# Reading a nanobody interface on a viral oxidoreductase

The target is an oxidoreductase from an unclassified Baoshanvirus, or possibly one domain of it. The nanobody's site spans two helical stretches, nearby loops and the edge of a strand.

Target sequence: MEPKKIEQVESLVELETLAGTNDKLLVMISEDNCGFCSMLEFGIGSYIDALQLDIHSVNLNTDQAKEGKETIEKYFDIKEVPTLLGFKDGELVSQKEIKEPTEGINKMDALVKDLGISLS

Starting nanobody: QVQLVESGGGSAQPGGSLRLSCAVSGSLSNPITIGWFRQAPGKQRELVARIAVLNGATNYADSVKGRFTISRDNGWNTVYLQSNSLKPEDSAVYYCNVRDLDLEGAKLYHYWGQGTQVTVSS

Folding the sequences together gives this model.
Amino acid sequence: MEPKKIEQVESLVELETLAGTNDKLLVMISEDNCGFCSMLEFGIGSYIDALQLDIHSVNLNTDQAKEGKETIEKYFDIKEVPTLLGFKDGELVSQKEIKEPTEGINKMDALVKDLGISLS
Amino acid sequence: QVQLVESGGGSAQPGGSLRLSCAVSGSLSNPITIGWFRQAPGKQRELVARIAVLNGATNYADSVKGRFTISRDNGWNTVYLQSNSLKPEDSAVYYCNVRDLDLEGAKLYHYWGQGTQVTVSS
């Protein structure tokens, strides 16, 4: 069993382009050397695969985030990583900080509900 | 100062066509998408079609897929909406919209035109 691969996003322009051209978009804000981020990616991958959602990741510590950590943190008001962002019809409609592993499922459920997706 | 001016609206018969134009002028920072929204009386404004500046990707409302086509000129000075097979439910004011990303200010701006009326007889 392998989780769906999470596509990396290299810039805010790319991120907003994806948000504006997809009906719904899930983005994870992460950073290097975050074991919790890695475990969450695995759990989210299985979850979103069942829901047919695309997920993307922005890593605050890599050269691939062209605007740099501070700009991205300011743009989305990021206080913790991992943070999940949910976009609907091009607009940011949900932002969930995950501070402990036990919060992951509940925060994902809340985000999916904010996107207008029914859970059963 | 960014200005968006719509044109090409008017009256059409069911099954007819109209081509809407949006003239884009002024200084944009990083334009993300340019597109069309519409609003009928008593209803909320809804997306019709959107095209991304970065890669040309498009997004259409389900209600217009296969009937409407968004396009632009080479310089992104004008964005068009070719509206075919028009129906009475397409009657609305159509608005041009630009989403522009100011990286230095870390802010996404939305610019709107004044709108152009499309009326399809019932």
């Amino acid at each position: 069993m392998e989780p769906k691969k999470i596509e990396q996003v290299e810039s805010l322009v790319e991120l907003e382009t994806l948000a504006g051209t997809n009906d719904k978009l899930l983005v994870m804000i992460s950073e290097d050397n975050c074991g919790f981020c890695s475990m969450l990616e695995f759990g989210i991958g299985s979850y979103i695969d069942a829901l047919q959602l695309d997920i993307h990741s922005v890593n605050l510590n890599t050269d691939q985030a062209k605007e740099g950590k501070e700009t991205i943190e300011k743009y989305f008001d990021i206080k913790e990583v991992p943070t999940l962002l949910g976009f609907k019809d091009g607009e940011l409609v949900s932002q969930k900080e995950i501070k402990e592993p036990t919060e992951g499922i509940n925060k994902m459920d809340a985000l999916v509900k904010d996107l207008g997706i029914s859970l059963s | 100062q960014v200005q968006l001016v719509e044109s090409g609206g008017g009256s059409a018969q069911p099954g007819g066509s109209l081509r809407l134009s949006c003239a884009v002028s002024g200084s944009l920072s990083n334009p993300i998408t340019i597109g069309w929204f519409r609003q009928a009386p008593g209803k909320q404004r809804e997306l019709v079609a959107r095209i991304a500046v970065l890669n040309g990707a498009t997004n259409y409302a389900d209600s217009v897929k296969g009937r409407f086509t968004i396009s632009r000129d080479n310089g992104w000075n004008t964005v068009y909406l070719q509206s075919n097979s028009l129906k009475p439910e397409d009657s609305a004011v159509y608005y041009c919209n630009v989403r522009d990303l100011d990286l230095e200010g870390a802010k996404l701006y939305h610019y709107w035109g004044q709108g152009t009326q499309v009326t399809v007889s019932s």

All structures here are computed, and each outcome reflects a prediction about the interface, not a measured affinity. Residues are numbered sequentially along each chain, without an antibody numbering scheme.

One target helix presents L12, V13, E16, T17, G20 and T21, and another presents K74 and Y75. Beside them lies target G90. Every change is made in the binder, and each mutant is built from and compared with the incumbent, the best design so far.

## The helical face and neighboring strand

Binder N30 in CDR1 rests against target V13, while H110 in CDR3 grazes target E91. What does N30I/H110K do?

Result: The pair is predicted to improve binding, and this mutant becomes the incumbent. I30 keeps the contact with target V13, and K110 forms a salt bridge with target E91. Both matches make chemical sense, nonpolar with nonpolar and positive with negative, so either could supply the gain.

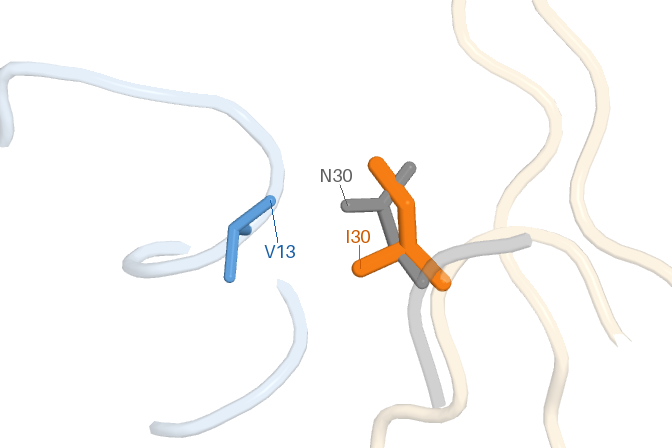
N30I beside target V13, with the old side chain gray, the new one orange and target residues blue. Only one of the repeated predictions is pictured each time, with dashes for its possible hydrogen bonds; the text counts only contacts that most of the models share.

Binder R50 in CDR2 hydrogen-bonds to the backbone of target G20 and D89, and L101 in CDR3 nestles among target L12, V13 and Y75. How does R50D/L101R fare?

Result: It is predicted to impair binding severely, and no reliable pose emerges. Aspartate cannot donate arginine's hydrogen bonds, and R101 would bring charge into a hydrophobic patch. Either could be responsible.

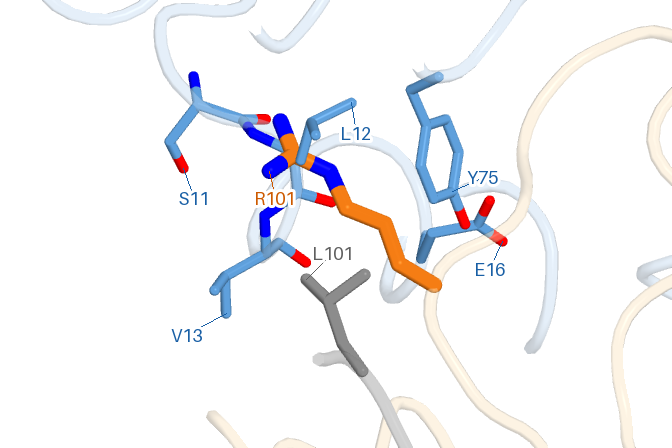
L101R overlaid on the incumbent's pose, with target S11, L12, V13, E16 and Y75.

Binder L108 in CDR3 leans on target Y75, while R50 holds the target backbone. What follows from R50G/L108F?

Result: This mutant is predicted to diminish binding greatly. G50 has no stable contact, F108 lies against target E16, and binder K110 adds packing with target E91. The lost backbone hydrogen bonds are a plausible cause, though the phenylalanine may contribute.

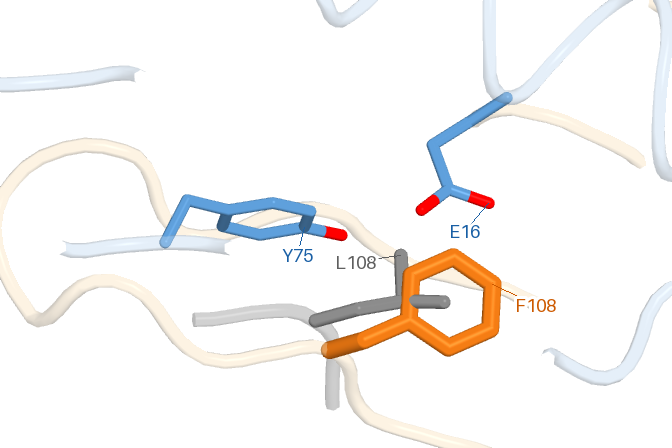
L108F with target E16 and Y75.

Binder A52 in CDR2 just reaches target T17 and T21, and L101 occupies the hydrophobic patch. What is expected of A52E/L101P?

Result: The changes are predicted to impair binding sharply, leaving the nanobody's placement uncertain. Glutamate may be too large for alanine's space, while proline could bend CDR3 and forfeit leucine's packing.

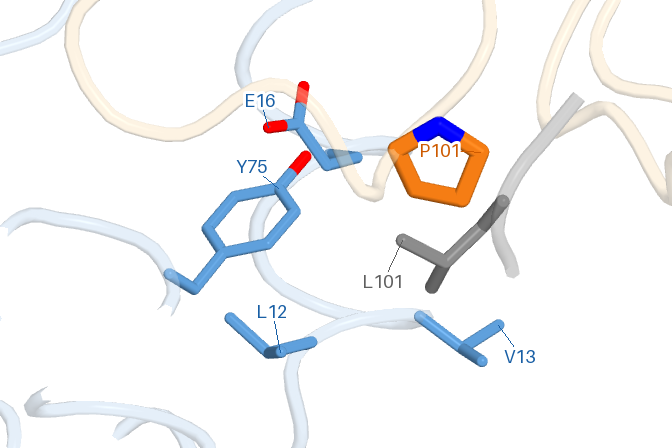
L101P overlaid on the incumbent's pose, with target L12, V13, E16 and Y75.

## CDR3 and CDR1 along the helices

In CDR3, binder R99 brushes target G90 and L103 sits against target L12. Does R99N/L103R shift the prediction?

Result: Predicted binding is essentially unchanged, so the incumbent stays. Neither new side chain settles on the target. Binder L108 gains contact with target E16, while A106 loses target K74. Both replaced side chains seem dispensable here.

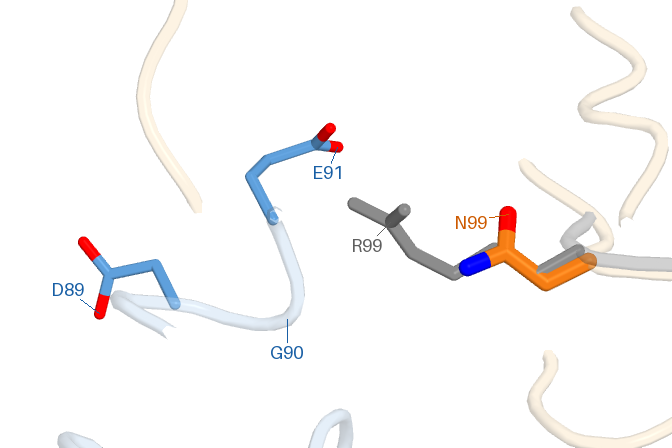
R99N with target D89, G90 and E91.

Binder I32 in CDR1 lies across target V13 and E16, and R99 lightly meets target G90. What happens with I32P/R99M?

Result: The pair is predicted to diminish binding drastically, and the complex cannot be modelled with confidence. Since position 99 accepts asparagine in the previous mutant, suspicion falls on proline, which may distort CDR1.

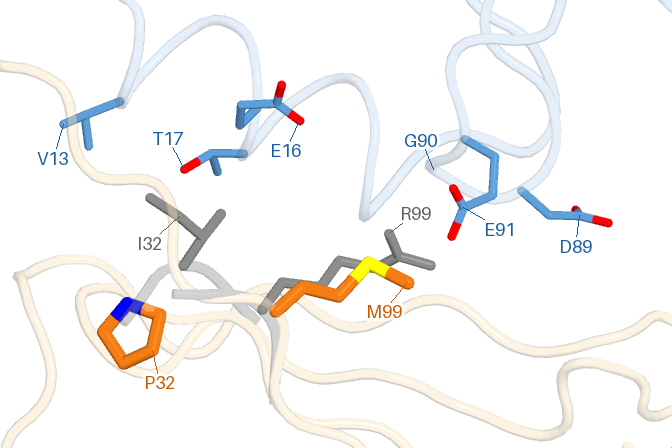
I32P/R99M overlaid on the incumbent's pose, with target V13, E16, T17, D89, G90 and E91.

Binder A106 in CDR3 contacts target K74 and Y75, and I32 contacts target V13 and E16. How does I32V/A106S compare?

Result: Binding is predicted to stay about level, and neither change is kept. V32 meets target E16 and T17, and S106 retains alanine's partners. Binder L103 moves from target L12 to E67, while L54 and L108 lose packing on target T17 and Y75, respectively. These modest changes in size appear to be accommodated.

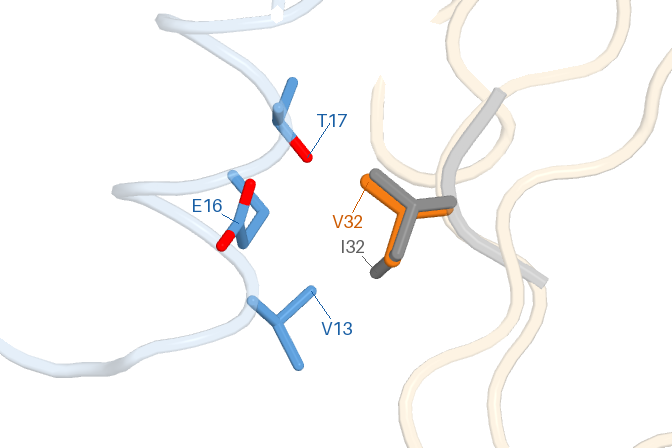
I32V with target V13, E16 and T17.

## The CDR2 side and the hydrophobic patch

Binder N59 in CDR2 touches target T21 and hydrogen-bonds to target D23, while L108 rests on target Y75. What is the effect of N59S/L108K?

Result: It is predicted to impair binding. S59 keeps target T21 but loses the hydrogen bond. K108 touches target Y75, forms a salt bridge with target E16 and hydrogen-bonds to the backbone of target G90. These new bonds may not repay the cost of stripping water from lysine.

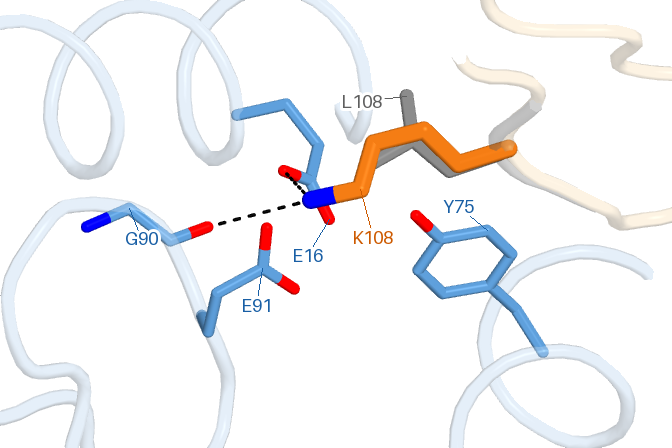
L108K with target E16, Y75, G90 and E91.

Binder R50 bonds to target G20 and D89, and L101 spans target L12, V13 and Y75. Where does R50G/L101I lead?

Result: The mutant is predicted to diminish binding steeply. G50 only skims target T21, and I101 retains just target L12. Binder I30 and I32 lose target V13, while T33 and L47 pick up target T21. The nanobody appears to shift, perhaps through the missing arginine, isoleucine's different branching, or both.

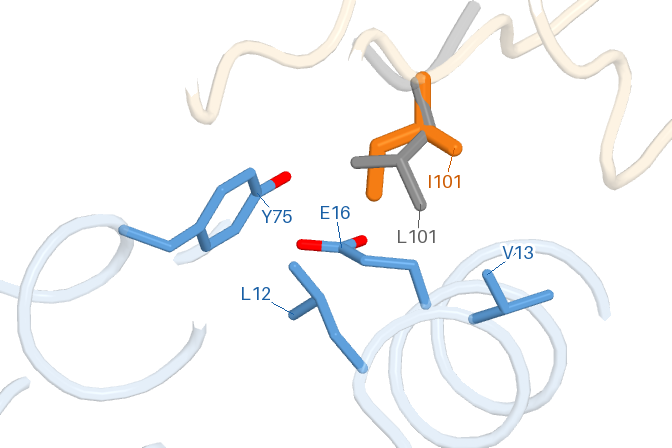
L101I with target L12, V13, E16 and Y75.

## CDR1 and CDR2 around target G20 and T21

Binder T33 sits against target G20, next to I32 on target V13 and E16. What does I32F/T33W bring?

Result: Together they are predicted to impair binding heavily, with no dependable pose. Two large aromatic rings probably cannot fit where CDR1 already lies close to the helix.

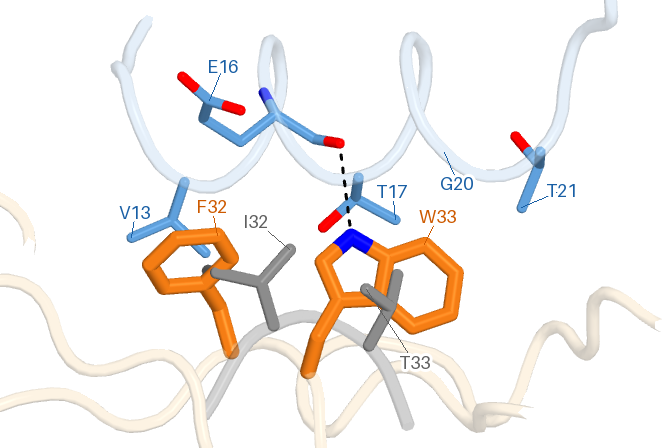
I32F/T33W with target V13, E16, T17, G20 and T21.

Binder A52 has glancing contact with target T17 and T21, and L103 meets target L12. How does the interface respond to A52V/L103F?

Result: These changes are predicted to diminish binding by a wide margin. V52 presses on target G20 and T21, and F103 lies on target E67. Binder A57 and N59 lose their packing on target T21, and I32 loses target V13. Valine may wedge its neighbors away, although its effect is not isolated.

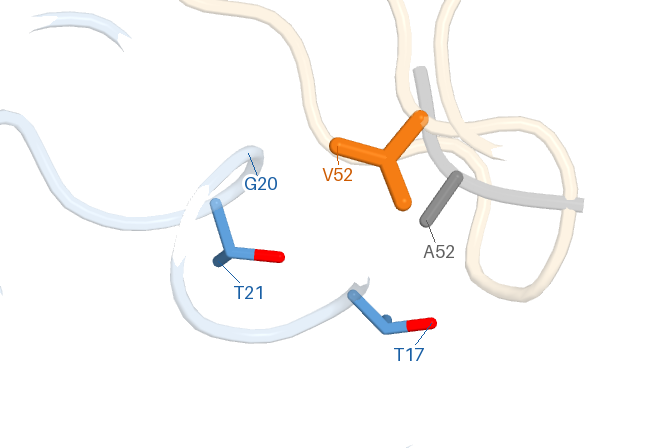
A52V with target T17, G20 and T21.

Binder N59 engages target T21 and D23, while G105 in CDR3 grazes target K74. What comes of N59S/G105S?

Result: No clear difference in binding is predicted, and the incumbent remains. S59 again keeps target T21 without the bond to target D23, and S105 still only grazes target K74. That bond seems expendable, which points to L108K as the likelier liability in N59S/L108K.

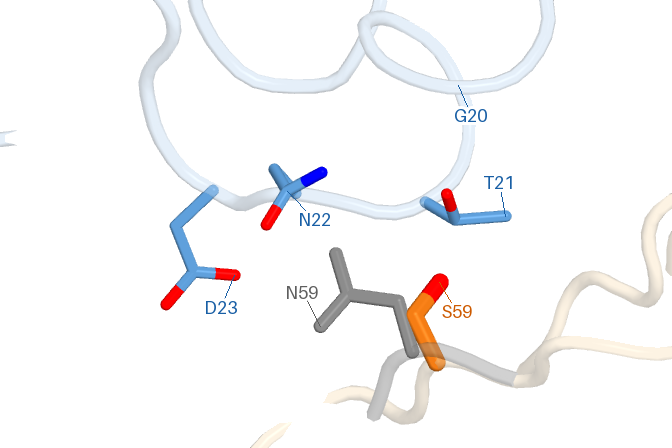
N59S with target G20, T21, N22 and D23.

Binder I32 covers target V13 and E16, and A52 sits at the edge of target T17 and T21. What about I32L/A52P?

Result: This combination is predicted to impair binding greatly. L32 keeps the same partners, P52 meets target T21, and binder R99 gains a hydrogen bond to the backbone of target E16. However, binder L54 and A57 lose target T17 and T21, respectively, suggesting that proline reshapes CDR2.

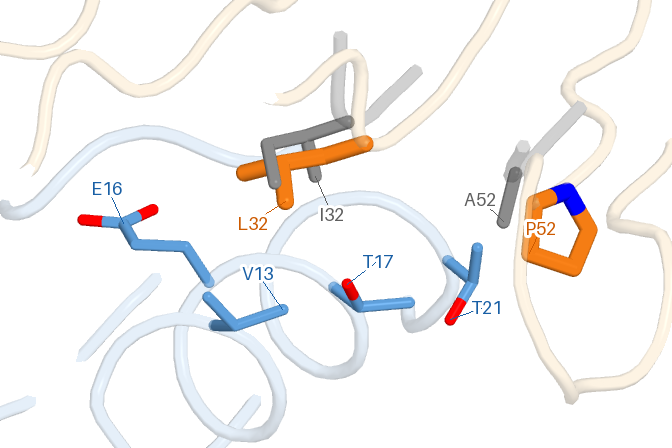
I32L/A52P with target V13, E16, T17 and T21.

## The flanks at target Y75 and D23

Binder A106 lies against target K74 and Y75, and L108 shares that tyrosine. What does A106G/L108A do?

Result: The pair is predicted to diminish binding strongly. Both shortened residues scarcely reach target Y75, and binder R50 loses its bond to the backbone of target D89. Reduced nonpolar cover on the tyrosine and a floppier CDR3 are plausible causes.

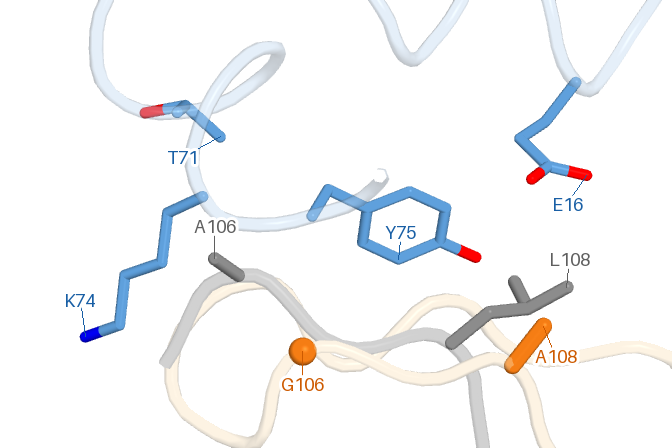
A106G/L108A with target E16, T71, K74 and Y75.

Binder N59 contacts target T21 and D23, and K107 in CDR3 brushes target Y75. How does N59R/K107E fare?

Result: It is predicted to boost binding greatly and becomes the incumbent. R59 stretches along target T21, N22 and D23, hydrogen-bonds to the backbone of target N22, and forms salt bridges with target D23 and D89. E107 still only brushes target Y75. Binder R50 loses its bond to target D89, L108 loosens from target Y75, and L103 trades target L12 for E67. Arginine's reach to both acidic residues is the likeliest explanation, though K107E may also contribute.

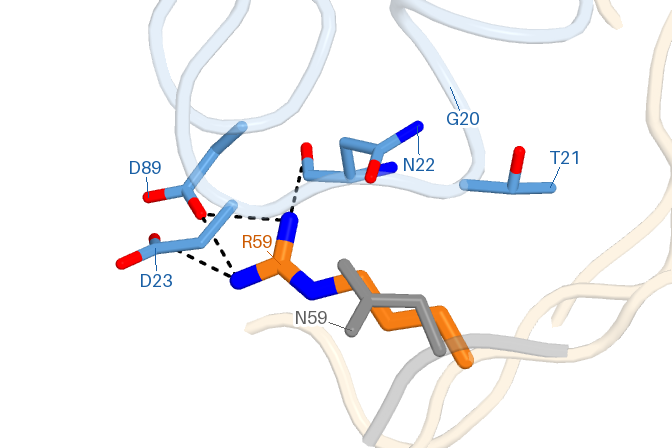
N59R with target G20, T21, N22, D23 and D89.

In this incumbent, binder A52 skims target T17 and T21, and A57 in CDR2 rests on target T21. What is expected of A52S/A57T?

Result: The mutant is predicted to impair binding. Both residues keep their partners and binder I32 gains target T17, so the contacts do not explain the loss. Added bulk or polarity may suit this spot poorly.

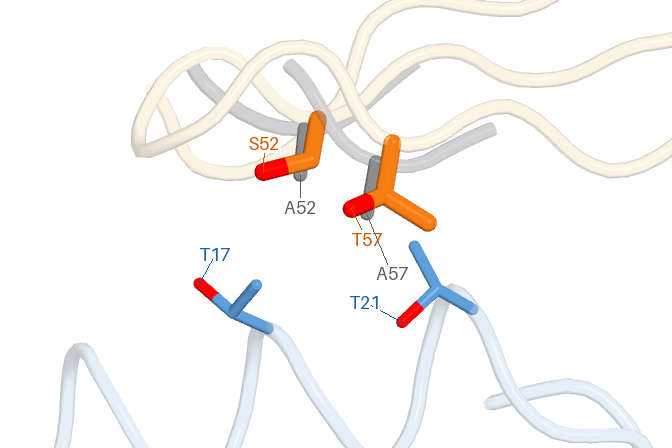
A52S/A57T with target T17 and T21.

Binder A106 still meets target K74 and Y75, while L108 now lightly touches target E16 and Y75. What happens with A106Y/L108Y?

Result: The tyrosines are predicted to diminish binding. Y106 adds target T71 to alanine's partners, Y108 lies against target E16 and Y75, and binder I32 gains target T17. Broader contact does not account for the decline, though the rings might strain the loop.

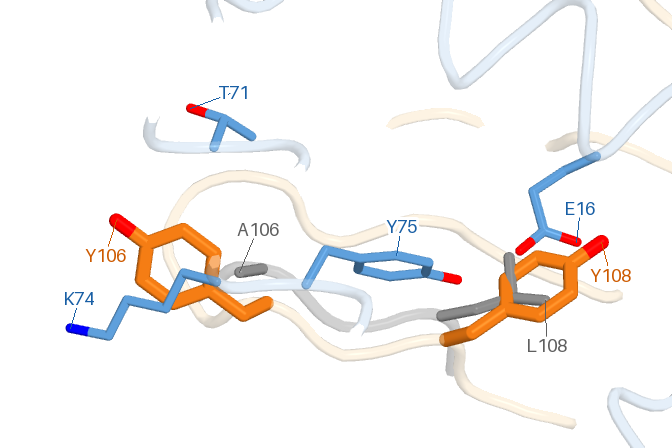
A106Y/L108Y with target E16, T71, K74 and Y75.

## The whole interface

The best design overall is N30I/N59R/K107E/H110K, whose changes are predicted to improve binding greatly over the start.

Final nanobody: QVQLVESGGGSAQPGGSLRLSCAVSGSLSIPITIGWFRQAPGKQRELVARIAVLNGATRYADSVKGRFTISRDNGWNTVYLQSNSLKPEDSAVYYCNVRDLDLEGAELYKYWGQGTQVTVSS

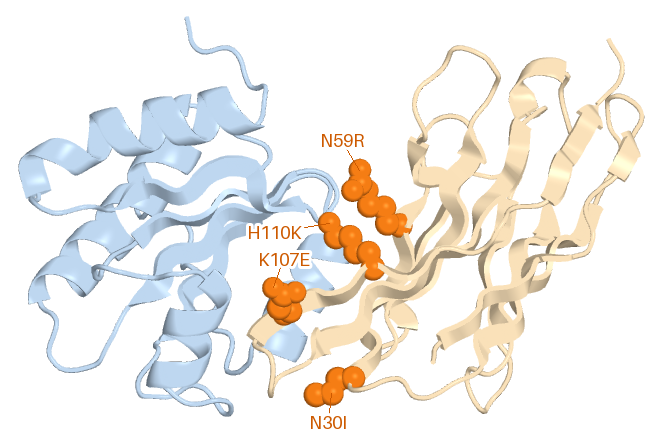
The final complex, with the target pale blue, the binder pale orange and the side chains that differ from the start as orange spheres.

The predictions favor long, positive binder side chains facing the target's acidic edge: R59 at target D23 and D89, and K110 at target E91. They also favor keeping R50 on the backbone of target G20. Placement matters, since the mutant with lysine at 108 loses ground despite a new salt bridge.

On the helices, they favor medium-sized aliphatic side chains: binder L101 among target L12, V13 and Y75, I30 and I32 on target V13, and L108 near target Y75. Small residues suit the close approaches, with alanine at binder positions 52 and 57 and alanine or serine at 106. Positions 99, 103 and 105 appear more forgiving.

The predictions argue against proline at binder positions 32, 52 or 101, large rings at 32 and 33, replacing R50 or L101, and either shrinking or greatly enlarging 106 and 108 together. Because every mutant carries two changes, each preference for a single position remains an inference.